The target was an antibiotic biosynthesis monooxygenase from Ponticaulis sp., or possibly one domain of it.

Target sequence: MECAMLYLVARLTPQPDLFEETRTSVAGIVEPTRKEKGCLRFELHSDDEHLYLVEAWEDEAALEFHYAQDYTRMVMTANEARLEGPPRIEKMHLVA

Starting nanobody, numbered sequentially along its chain: EVQLVESGGGLVQAGGSLRLSCVASGIDIKDAFVAWYRQPPGNERDWVATILDSATAYADSVKGRFTVSRDNAKNTLYLQMNSLEPEDTATYYCWDSSEEIWGQGTLVTVSS

Here is the predicted structure of the unmutated complex.
């Protein structure tokens, strides 16, 4: 159990013909995720090609709780068939 | 124009059952991430259940008692609520993530 806050960005690369389906499914978990204990930020951003989840968590336990939620696992499973590869996760530290 | 209309709420004794319906228009529910939420009196909306493709997911508080399903031909989302408890008292909403649209809600009151 880590006491330090976690900041990360997850970049998802949907197959081009499945972009909208992927966006919709990921958007569906934003509301319940924001209400999870220990979720400090959970935002879905988009460009022409990728989806980005911008996240902040109180600690690793909060992030583990998020990954354990049924709605999270449902979407992660559906995305296995929709993404061009695994999400790219960039873990970060707050600098300023 | 996308619209979601909930129905089926009412007053029920603890231990009873209700089936809620959410009729959608302007979207195809078969292709959507659609979910049930509830708002207890004086509290925030909480996620209850969702269906995506053929998979379902439930909040821990309702798992084993509630079942979400849909009828694609009727473009309708259902929530079967069994073994109801007073804590289930809330206005129940359906929600669509693609348009971020809420229904008007249907009130469920569970008396002890």
């Amino acid at each position: 159990m880590e006491c330090a806050m976690l900041y990360l960005v997850a970049r998802l690369t949907p197959q081009p013909d499945l972009f909208e389906e992927t966006r919709t499914s990921v958007a569906g978990i934003v509301e319940p995720t924001r209400k999870e204990k220990g979720c400090l930020r959970f935002e879905l951003h988009s460009d022409d090609e990728h989806l980005y989840l911008v996240e902040a968590w109180e600690d690793e336990a909060a992030l583990e709780f998020h990954y354990a939620q049924d709605y999270t696992r449902m979407v992660m499973t559906a995305n296995e068939a929709r993404l061009e590869g695994p999400p790219r996760i960039e873990k970060m530290h707050l600098v300023a | 124009e996308v619209q979601l209309v909930e129905s089926g709420g009412g007053l029920v004794q603890a231990g009873g059952s209700l089936r809620l319906s959410c009729v959608a228009s302007g979207i195809d529910i078969k292709d959507a991430f659609v979910a049930w939420y509830r708002q207890p009196p004086g509290n925030e909306r909480d996620w209850v259940a969702t269906i995506l493709d053929s998979a379902t997911a439930y909040a821990d508080s309702v798992k084993g008692r509630f079942t979400v399903s849909r009828d694609n031909a009727k473009n309708t989302l259902y929530l079967q609520m069994n073994s109801l408890e007073p804590e289930d008292t809330a206005t129940y909403y359906c929600w669509d993530s693609s348009e971020e649209i809420w229904g008007q809600g249907t009130l469920v009151t569970v008396s002890s």

All structures and outcomes described here were predicted by computation, and none was confirmed by experiment.

The first step combined D53E in CDR2 with S97G in CDR3, and the variant came out far behind the starting design in the prediction. The binder's Asp53 had formed a salt bridge with the target's Arg82, while its Ser97 had hydrogen-bonded to the backbone of target Thr24 and rested against Ala27. Glutamate kept the charge but lengthened the side chain, and glycine removed the hydroxyl altogether. The variant could not be placed reliably on the target, and neither swap could be singled out.

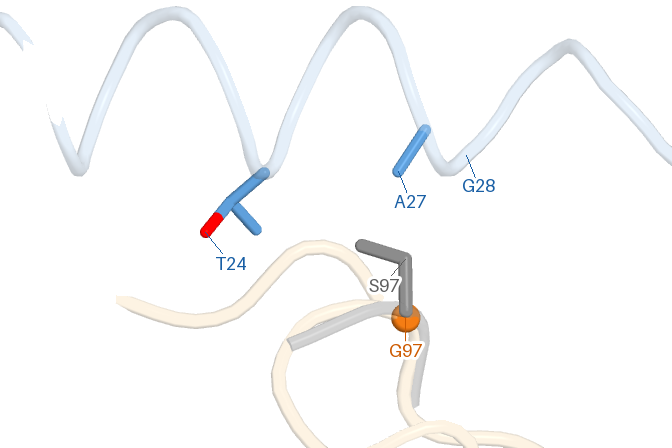
S97G beside target Thr24, Ala27 and Gly28, with the old side chain in gray, the new one in orange and target residues in blue. In every panel, a dashed line is a polar contact in that particular model; a bond that most other predictions lack is treated as absent in the text.

With F33Y, L52R and S97M, the design came out well behind in the prediction. The binder's Phe33, in CDR1, had lain against target Thr24, Ser25 and Gly28, and its Leu52 against Ser25 and Met74. The swaps brought a hydroxyl and a positive charge into these nonpolar contacts and removed the Ser97 hydroxyl. Any of these might have been costly, but no dependable binding geometry emerged to show which.

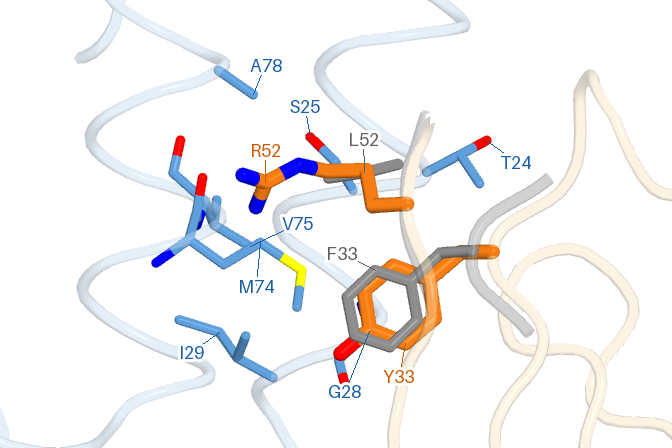
F33Y and L52R laid onto the earlier pose, near target Thr24, Ser25, Gly28 and Met74.

The single swap A55F also came out far behind in the prediction. The binder's Ala55, in CDR2, had touched target Met74, and with phenylalanine there the placement of the whole nanobody became uncertain. Since both residues are nonpolar, the likely difficulty was the shape of the broad, rigid ring.

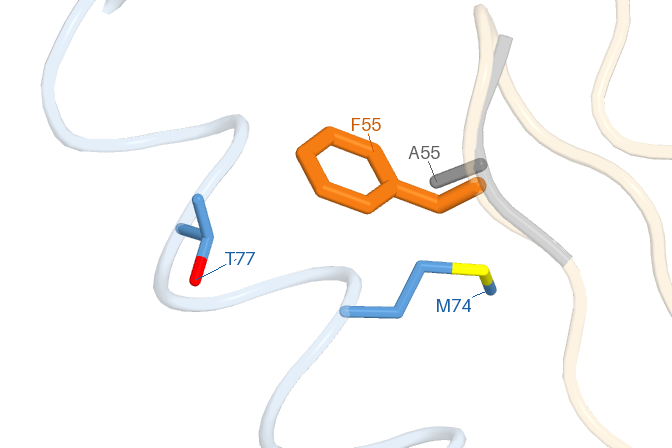
A55F near target Met74 and Thr77.

D53A, tried alone, left the design behind by a large margin in the prediction. Alanine removed the carboxylate that had paired with the target's Arg82, and no reliable complex was obtained. This suggested that the salt bridge helped to fix CDR2 in place.

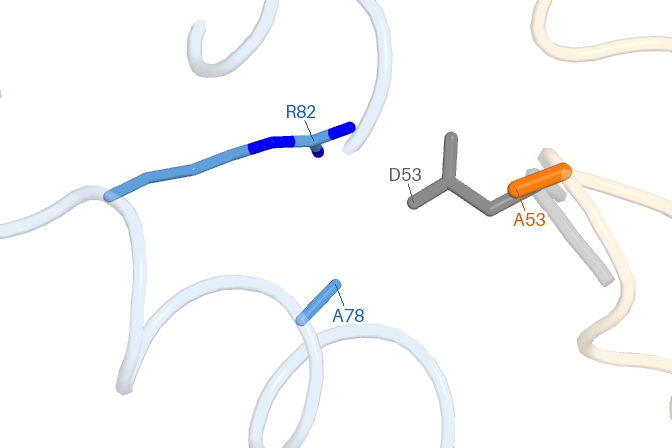
D53A laid onto the earlier pose, near target Ala78 and Arg82.

Next came S98R in CDR3, which came out far behind in the prediction. The binder's Ser98 had sat against target Thr24, whereas the arginine variant found no convincing position. A positive charge so near the target's Arg23 may have been repelled, although there were no new contacts to confirm this.

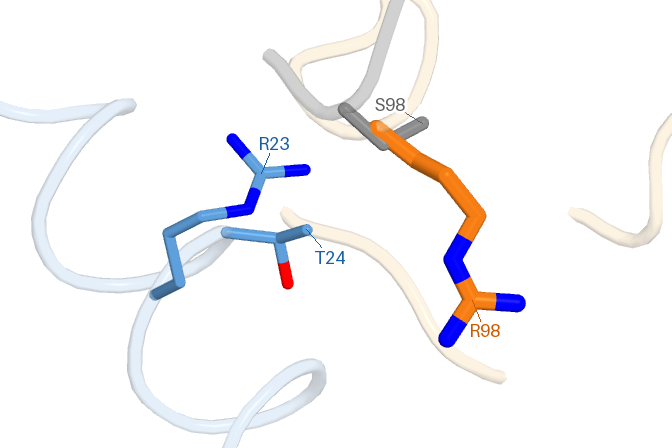
S98R near target Arg23 and Thr24.

The pair S97F and S98G finished a long way behind in the prediction. Both binder serines had met target Thr24, Ser97 through a hydrogen bond to its backbone. Phenylalanine put a bulky ring in place of that small polar group, and glycine probably loosened the loop. The resulting complex was too uncertain to separate these effects.

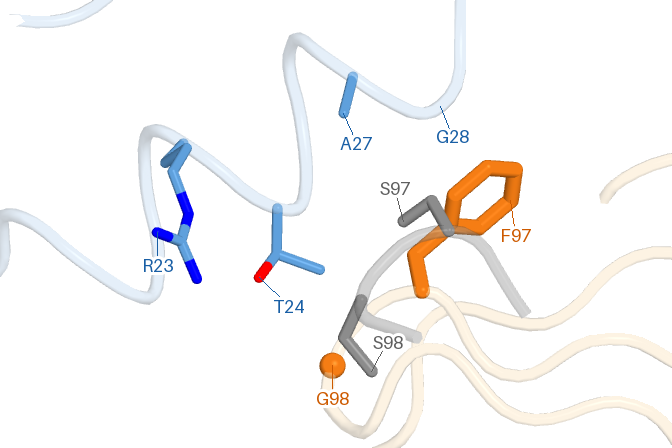
S97F and S98G near target Arg23, Thr24, Ala27 and Gly28.

A step joining F33D, D53V and S97L came out far behind in the prediction. It replaced the binder's ring over target Ser25 and Gly28 with a short acid, and put hydrocarbon where polar groups had engaged target Arg82 and Thr24. Each position thus received the opposite of its former chemistry, and the nanobody had no well-defined placement.

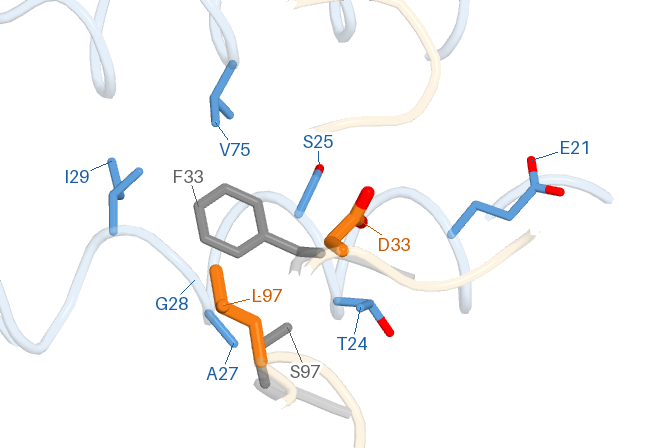
F33D and S97L laid onto the earlier pose, near target Thr24, Ser25, Ala27 and Gly28.

Within CDR2, D53E, T56D and Y58K together put the design well behind in the prediction. The binder's Thr56 and Tyr58 had only grazed target Met74 and Asp70, respectively. Lysine could in principle have paired with Asp70, and glutamate with Arg82, but no trustworthy complex formed. Complementary charges were apparently not enough, though the responsible swap remained unknown.

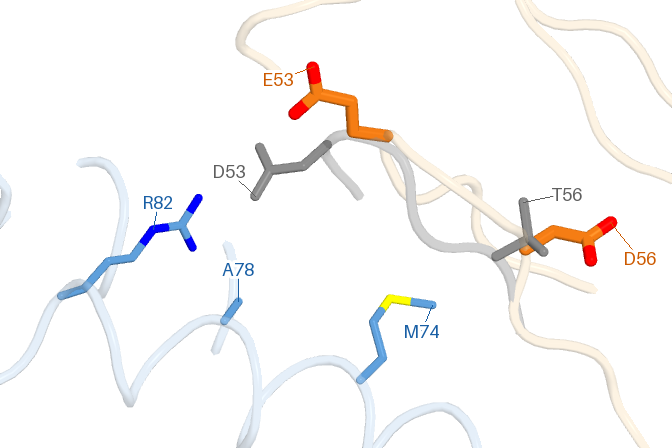
D53E and T56D laid onto the earlier pose, near target Met74, Ala78 and Arg82.

The combination of T50S, D53L and A55N likewise came out far behind in the prediction. The binder's Thr50 and Ala55 had both contacted target Met74, and both became more polar, while leucine removed the charge facing Arg82. The binding geometry was unresolved. Given the result of D53A, the lost charge alone could have accounted for this.

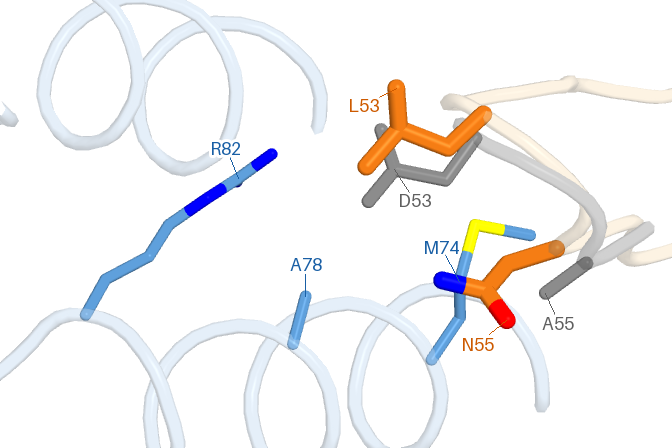
A55N and D53L laid onto the earlier pose, near target Met74, Ala78 and Arg82.

T50A, in CDR2, came out ahead in the prediction and became the current lead. Threonine had pressed against target Met74, which the smaller alanine only brushed. Elsewhere, the binder's Phe33 lost its contact with target Thr24, and Ser97 traded contact with Ala27 for closer contact with Thr24. Removing a branched side chain may have let the surfaces settle together differently, but the contacts did not clearly explain the gain.

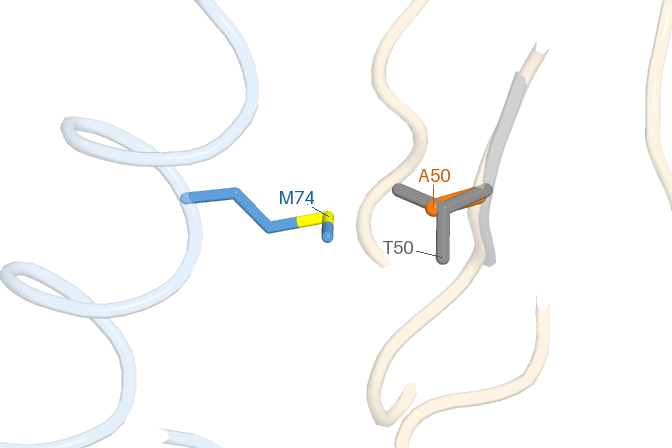
T50A beside target Met74.

Applied to this design, L52F, D53Q and S98Q came out far behind in the prediction. In the current lead, the binder's Leu52 lay against target Ser25, Met74 and Val75, Asp53 paired with Arg82, and Ser98 made a backbone hydrogen bond with Arg23. The variant could not be positioned with any certainty. Neutralizing Asp53 was a plausible cause, as was crowding by the ring at position 52.

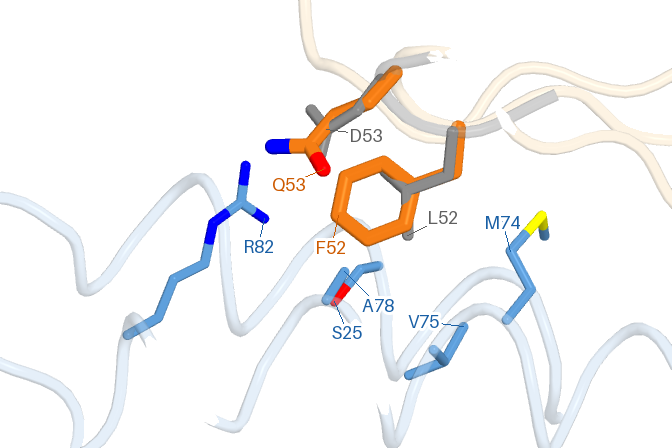
L52F and D53Q near target Ser25, Met74, Val75, Ala78 and Arg82.

A50V, Y58F and S98A together came out a long way behind in the prediction. The binder's Val50 lightly touched target Gly28, Pro32 and Tyr71 as well as Met74, while Phe58 lost tyrosine's faint contact with Asp70. Ala98 kept the backbone hydrogen bond with target Arg23. The binder's Phe33 returned to target Thr24 and left Val75, hinting that renewed branching at position 50 undid the earlier adjustment, although valine was not tested alone.

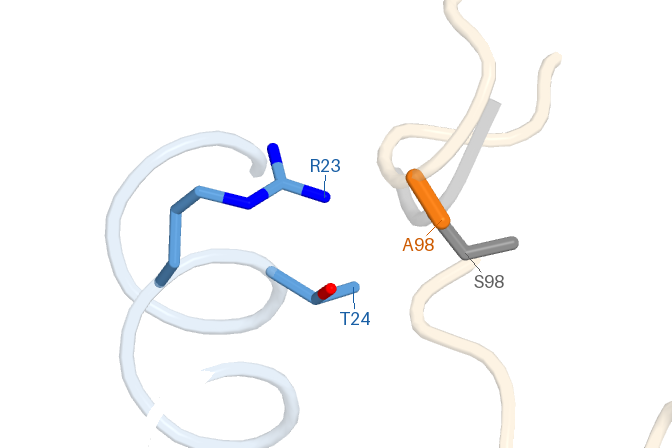
S98A near target Arg23 and Thr24.

With S54D and A55M, the design came out ahead in the prediction, and both swaps passed into the current lead. Binder position 54 made no lasting contact as either serine or aspartate. Met55, however, reached beyond target Met74 to Thr77 and Ala78, and the binder's Tyr58 gained a backbone hydrogen bond with target Asp70. A flexible nonpolar chain seemed to follow this helix where a rigid ring had not, though a contribution from Asp54 could not be excluded.

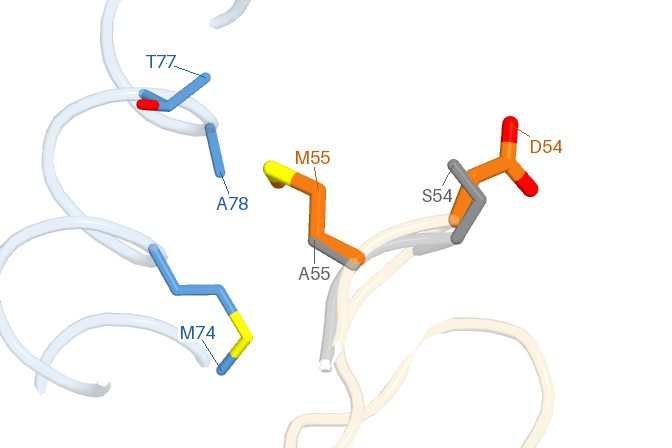
A55M and S54D near target Met74, Thr77 and Ala78.

The next step, A32G, M55L and S98Q, came out ahead in the prediction and supplied the new current lead. Binder position 32, in CDR1, made no consistent contact before or after. Leu55 covered target Met74, Thr77 and Ala78 as methionine had, and Gln98 skimmed Arg23 and Thr24 as serine had by this stage. These unchanged contacts left the gain unexplained. Leucine may have filled the same space with less loss of flexibility, or glycine may have eased the CDR1 backbone.

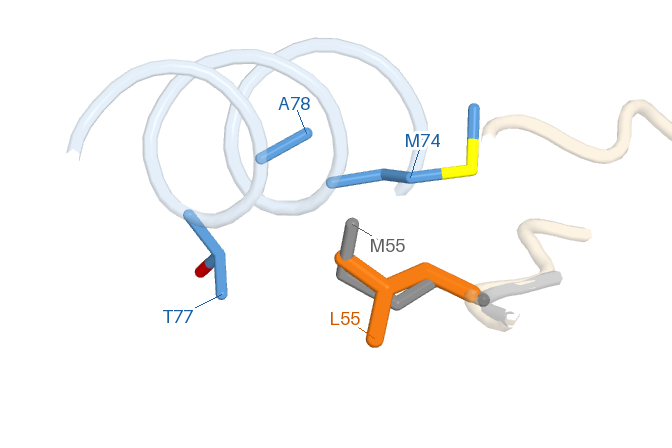
M55L against target Met74, Thr77 and Ala78.

L52N with L55R came out behind in the prediction. The binder's Leu52 had spanned target Ser25, Met74, Val75 and Ala78; asparagine added a hydrogen bond to Ser25 and kept Met74 but lost the other two. Arg55 retained target Met74 and Thr77 but also lost Ala78. The new hydrogen bond apparently did not repay the reduced nonpolar coverage, and the target's nearby Arg82 may have disfavored another positive charge.

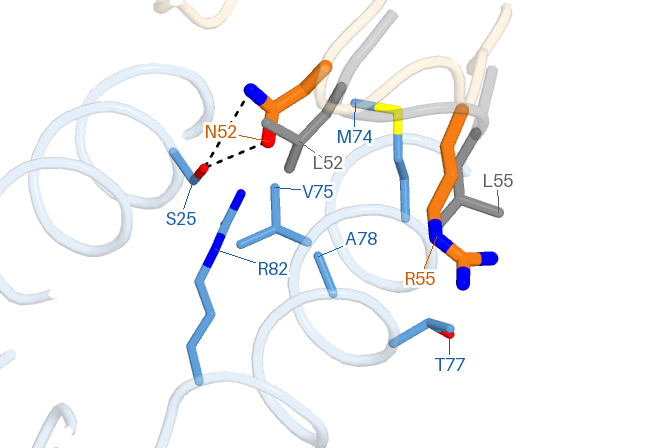
L52N and L55R near target Ser25, Met74, Val75, Thr77, Ala78 and Arg82.

Y58L came out about level in the prediction and was not carried forward. The binder's Leu58 made the same backbone hydrogen bond with target Asp70 as tyrosine had. Because that bond used the main chain, the aromatic ring appeared to be dispensable.

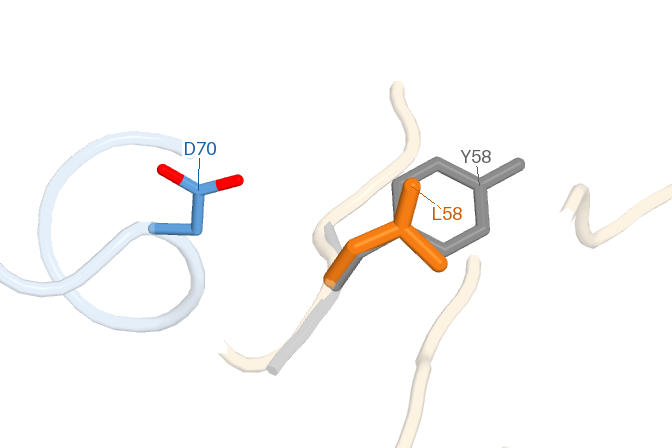
Y58L beside target Asp70.

Together, F33Y, W95A and S97R came out far behind the current lead in the prediction. The nanobody shifted on the target. Its Phe33 had covered target Ser25, Gly28, Ile29, Met74 and Val75, whereas Tyr33 hydrogen-bonded to Asp70 and lay against Tyr71 and Met74. Ala95 lost tryptophan's contact with target Gly28, and Arg97 abandoned Thr24 for a salt bridge with Asp70 and contact with Tyr71.

The binder's framework moved too: Tyr37 left target Glu31 and Trp47 left Pro32, both for Asp70, while Arg45 lost its backbone hydrogen bond with Lys35. The new polar bonds around Asp70 seemed a poor exchange for the broad hold on the target stretch from Thr24 to Lys35.

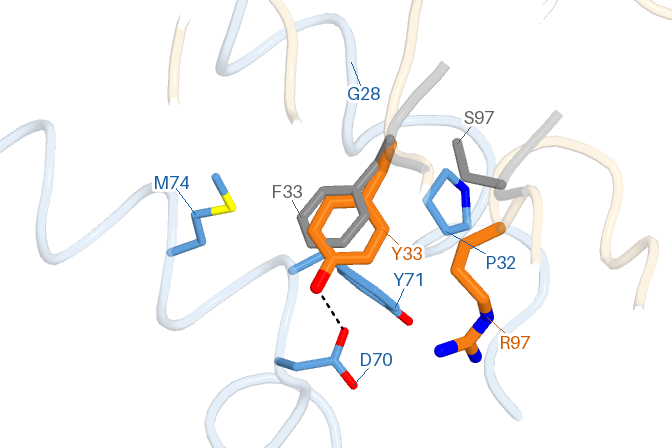
F33Y and S97R, with the old binder laid onto the new pose, near target Gly28, Pro32, Asp70, Tyr71 and Met74.

L55S and S97Y left the design well behind in the prediction. The binder's Ser55 only grazed target Met74, giving up Thr77 and Ala78, and Tyr97 rested on target Gly28 without the hydrogen bond to Thr24. The binder's Phe33 also lost target Ile29 and Val75, and its Tyr37 lost Glu31. Weakening both flanks may have loosened the center of the interface.

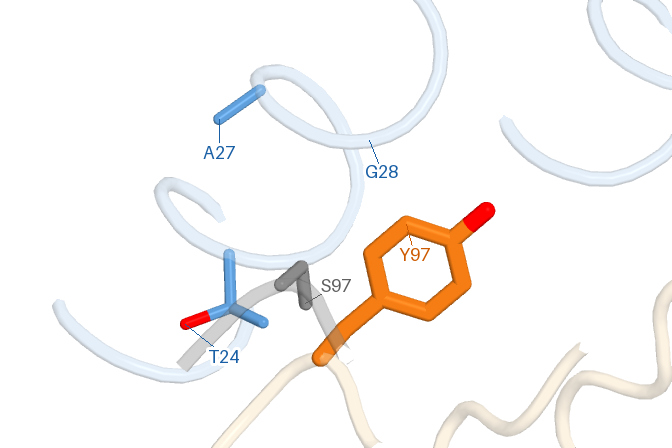
S97Y near target Thr24, Ala27 and Gly28.

The pairing of F33W and A50I came out far behind in the prediction. The binder's Phe33 had fitted against both target helices, and Ala50 had just reached target Met74. Both swaps added bulk, and no credible placement remained. Overfilling this central region was a reasonable inference, though it could not be assigned to either residue.

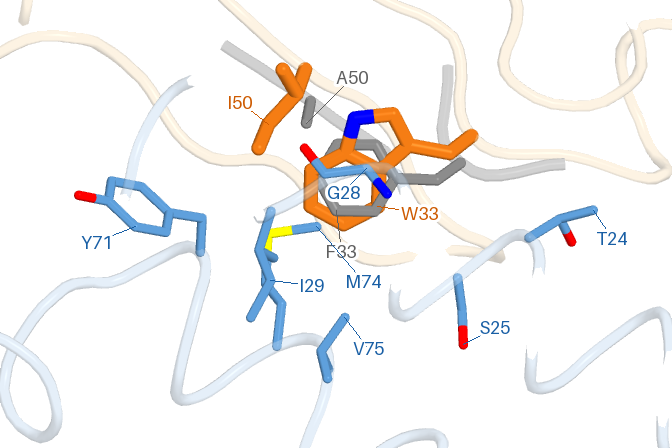
F33W and A50I near target Ser25, Gly28, Ile29, Tyr71, Met74 and Val75.

The best design overall was therefore the one reached with A32G, M55L and S98Q, which also retained T50A and S54D. It came out far ahead of the starting design in the prediction, with a confidently modelled interface.

Final sequence: EVQLVESGGGLVQAGGSLRLSCVASGIDIKDGFVAWYRQPPGNERDWVAAILDDLTAYADSVKGRFTVSRDNAKNTLYLQMNSLEPEDTATYYCWDSQEEIWGQGTLVTVSS

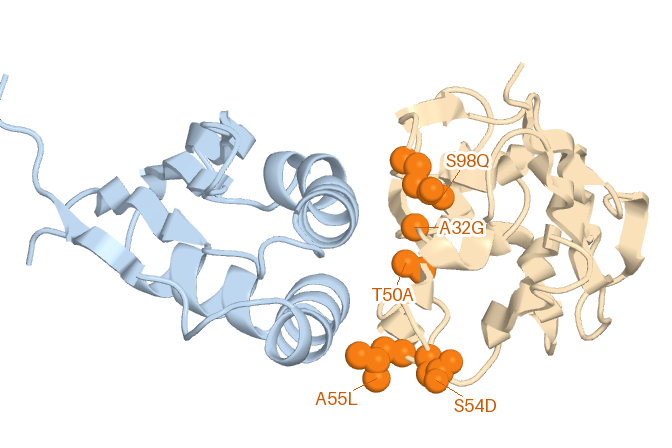
The whole final complex, with the target in pale blue, the binder in pale orange and side chains that differ from the start as orange spheres.

The predictions favored a binder that laid well-fitted nonpolar side chains across the target's helices and held the edges with polar bonds. At the center, they favored the binder's Phe33 over target Ser25, Gly28, Ile29, Met74 and Val75, with Leu52 extending the cover to Ala78 and a small alanine at position 50. Binder position 55 did best with leucine or methionine against target Met74, Thr77 and Ala78. At the edges, the preferred residues were the binder's Asp53, paired with target Arg82, and Ser97, bonded to the Thr24 backbone, although Ser97 was only ever replaced alongside other swaps.

The binder's Trp95 against target Gly28 and Ala57 against Asp70, Tyr71 and Met74 added to this surface, as did the framework. There, Tyr37 and Trp102 met target Glu31, Trp47 met Pro32 and Tyr71, Glu44 and the Arg45 backbone engaged Lys35, and Lys63 paired with Asp70. Most of these were never varied, so their individual worth remained unknown. Binder position 58 accepted leucine as readily as tyrosine, and position 98 accommodated glutamine.

The clearest things to avoid in the binder, according to the predictions, were loss of the charge at position 53, phenylalanine at 55 and arginine at 98. Combined swaps also argued, less directly, against branched residues at 50, polar residues at 52 or 55, and replacing Phe33 or Ser97.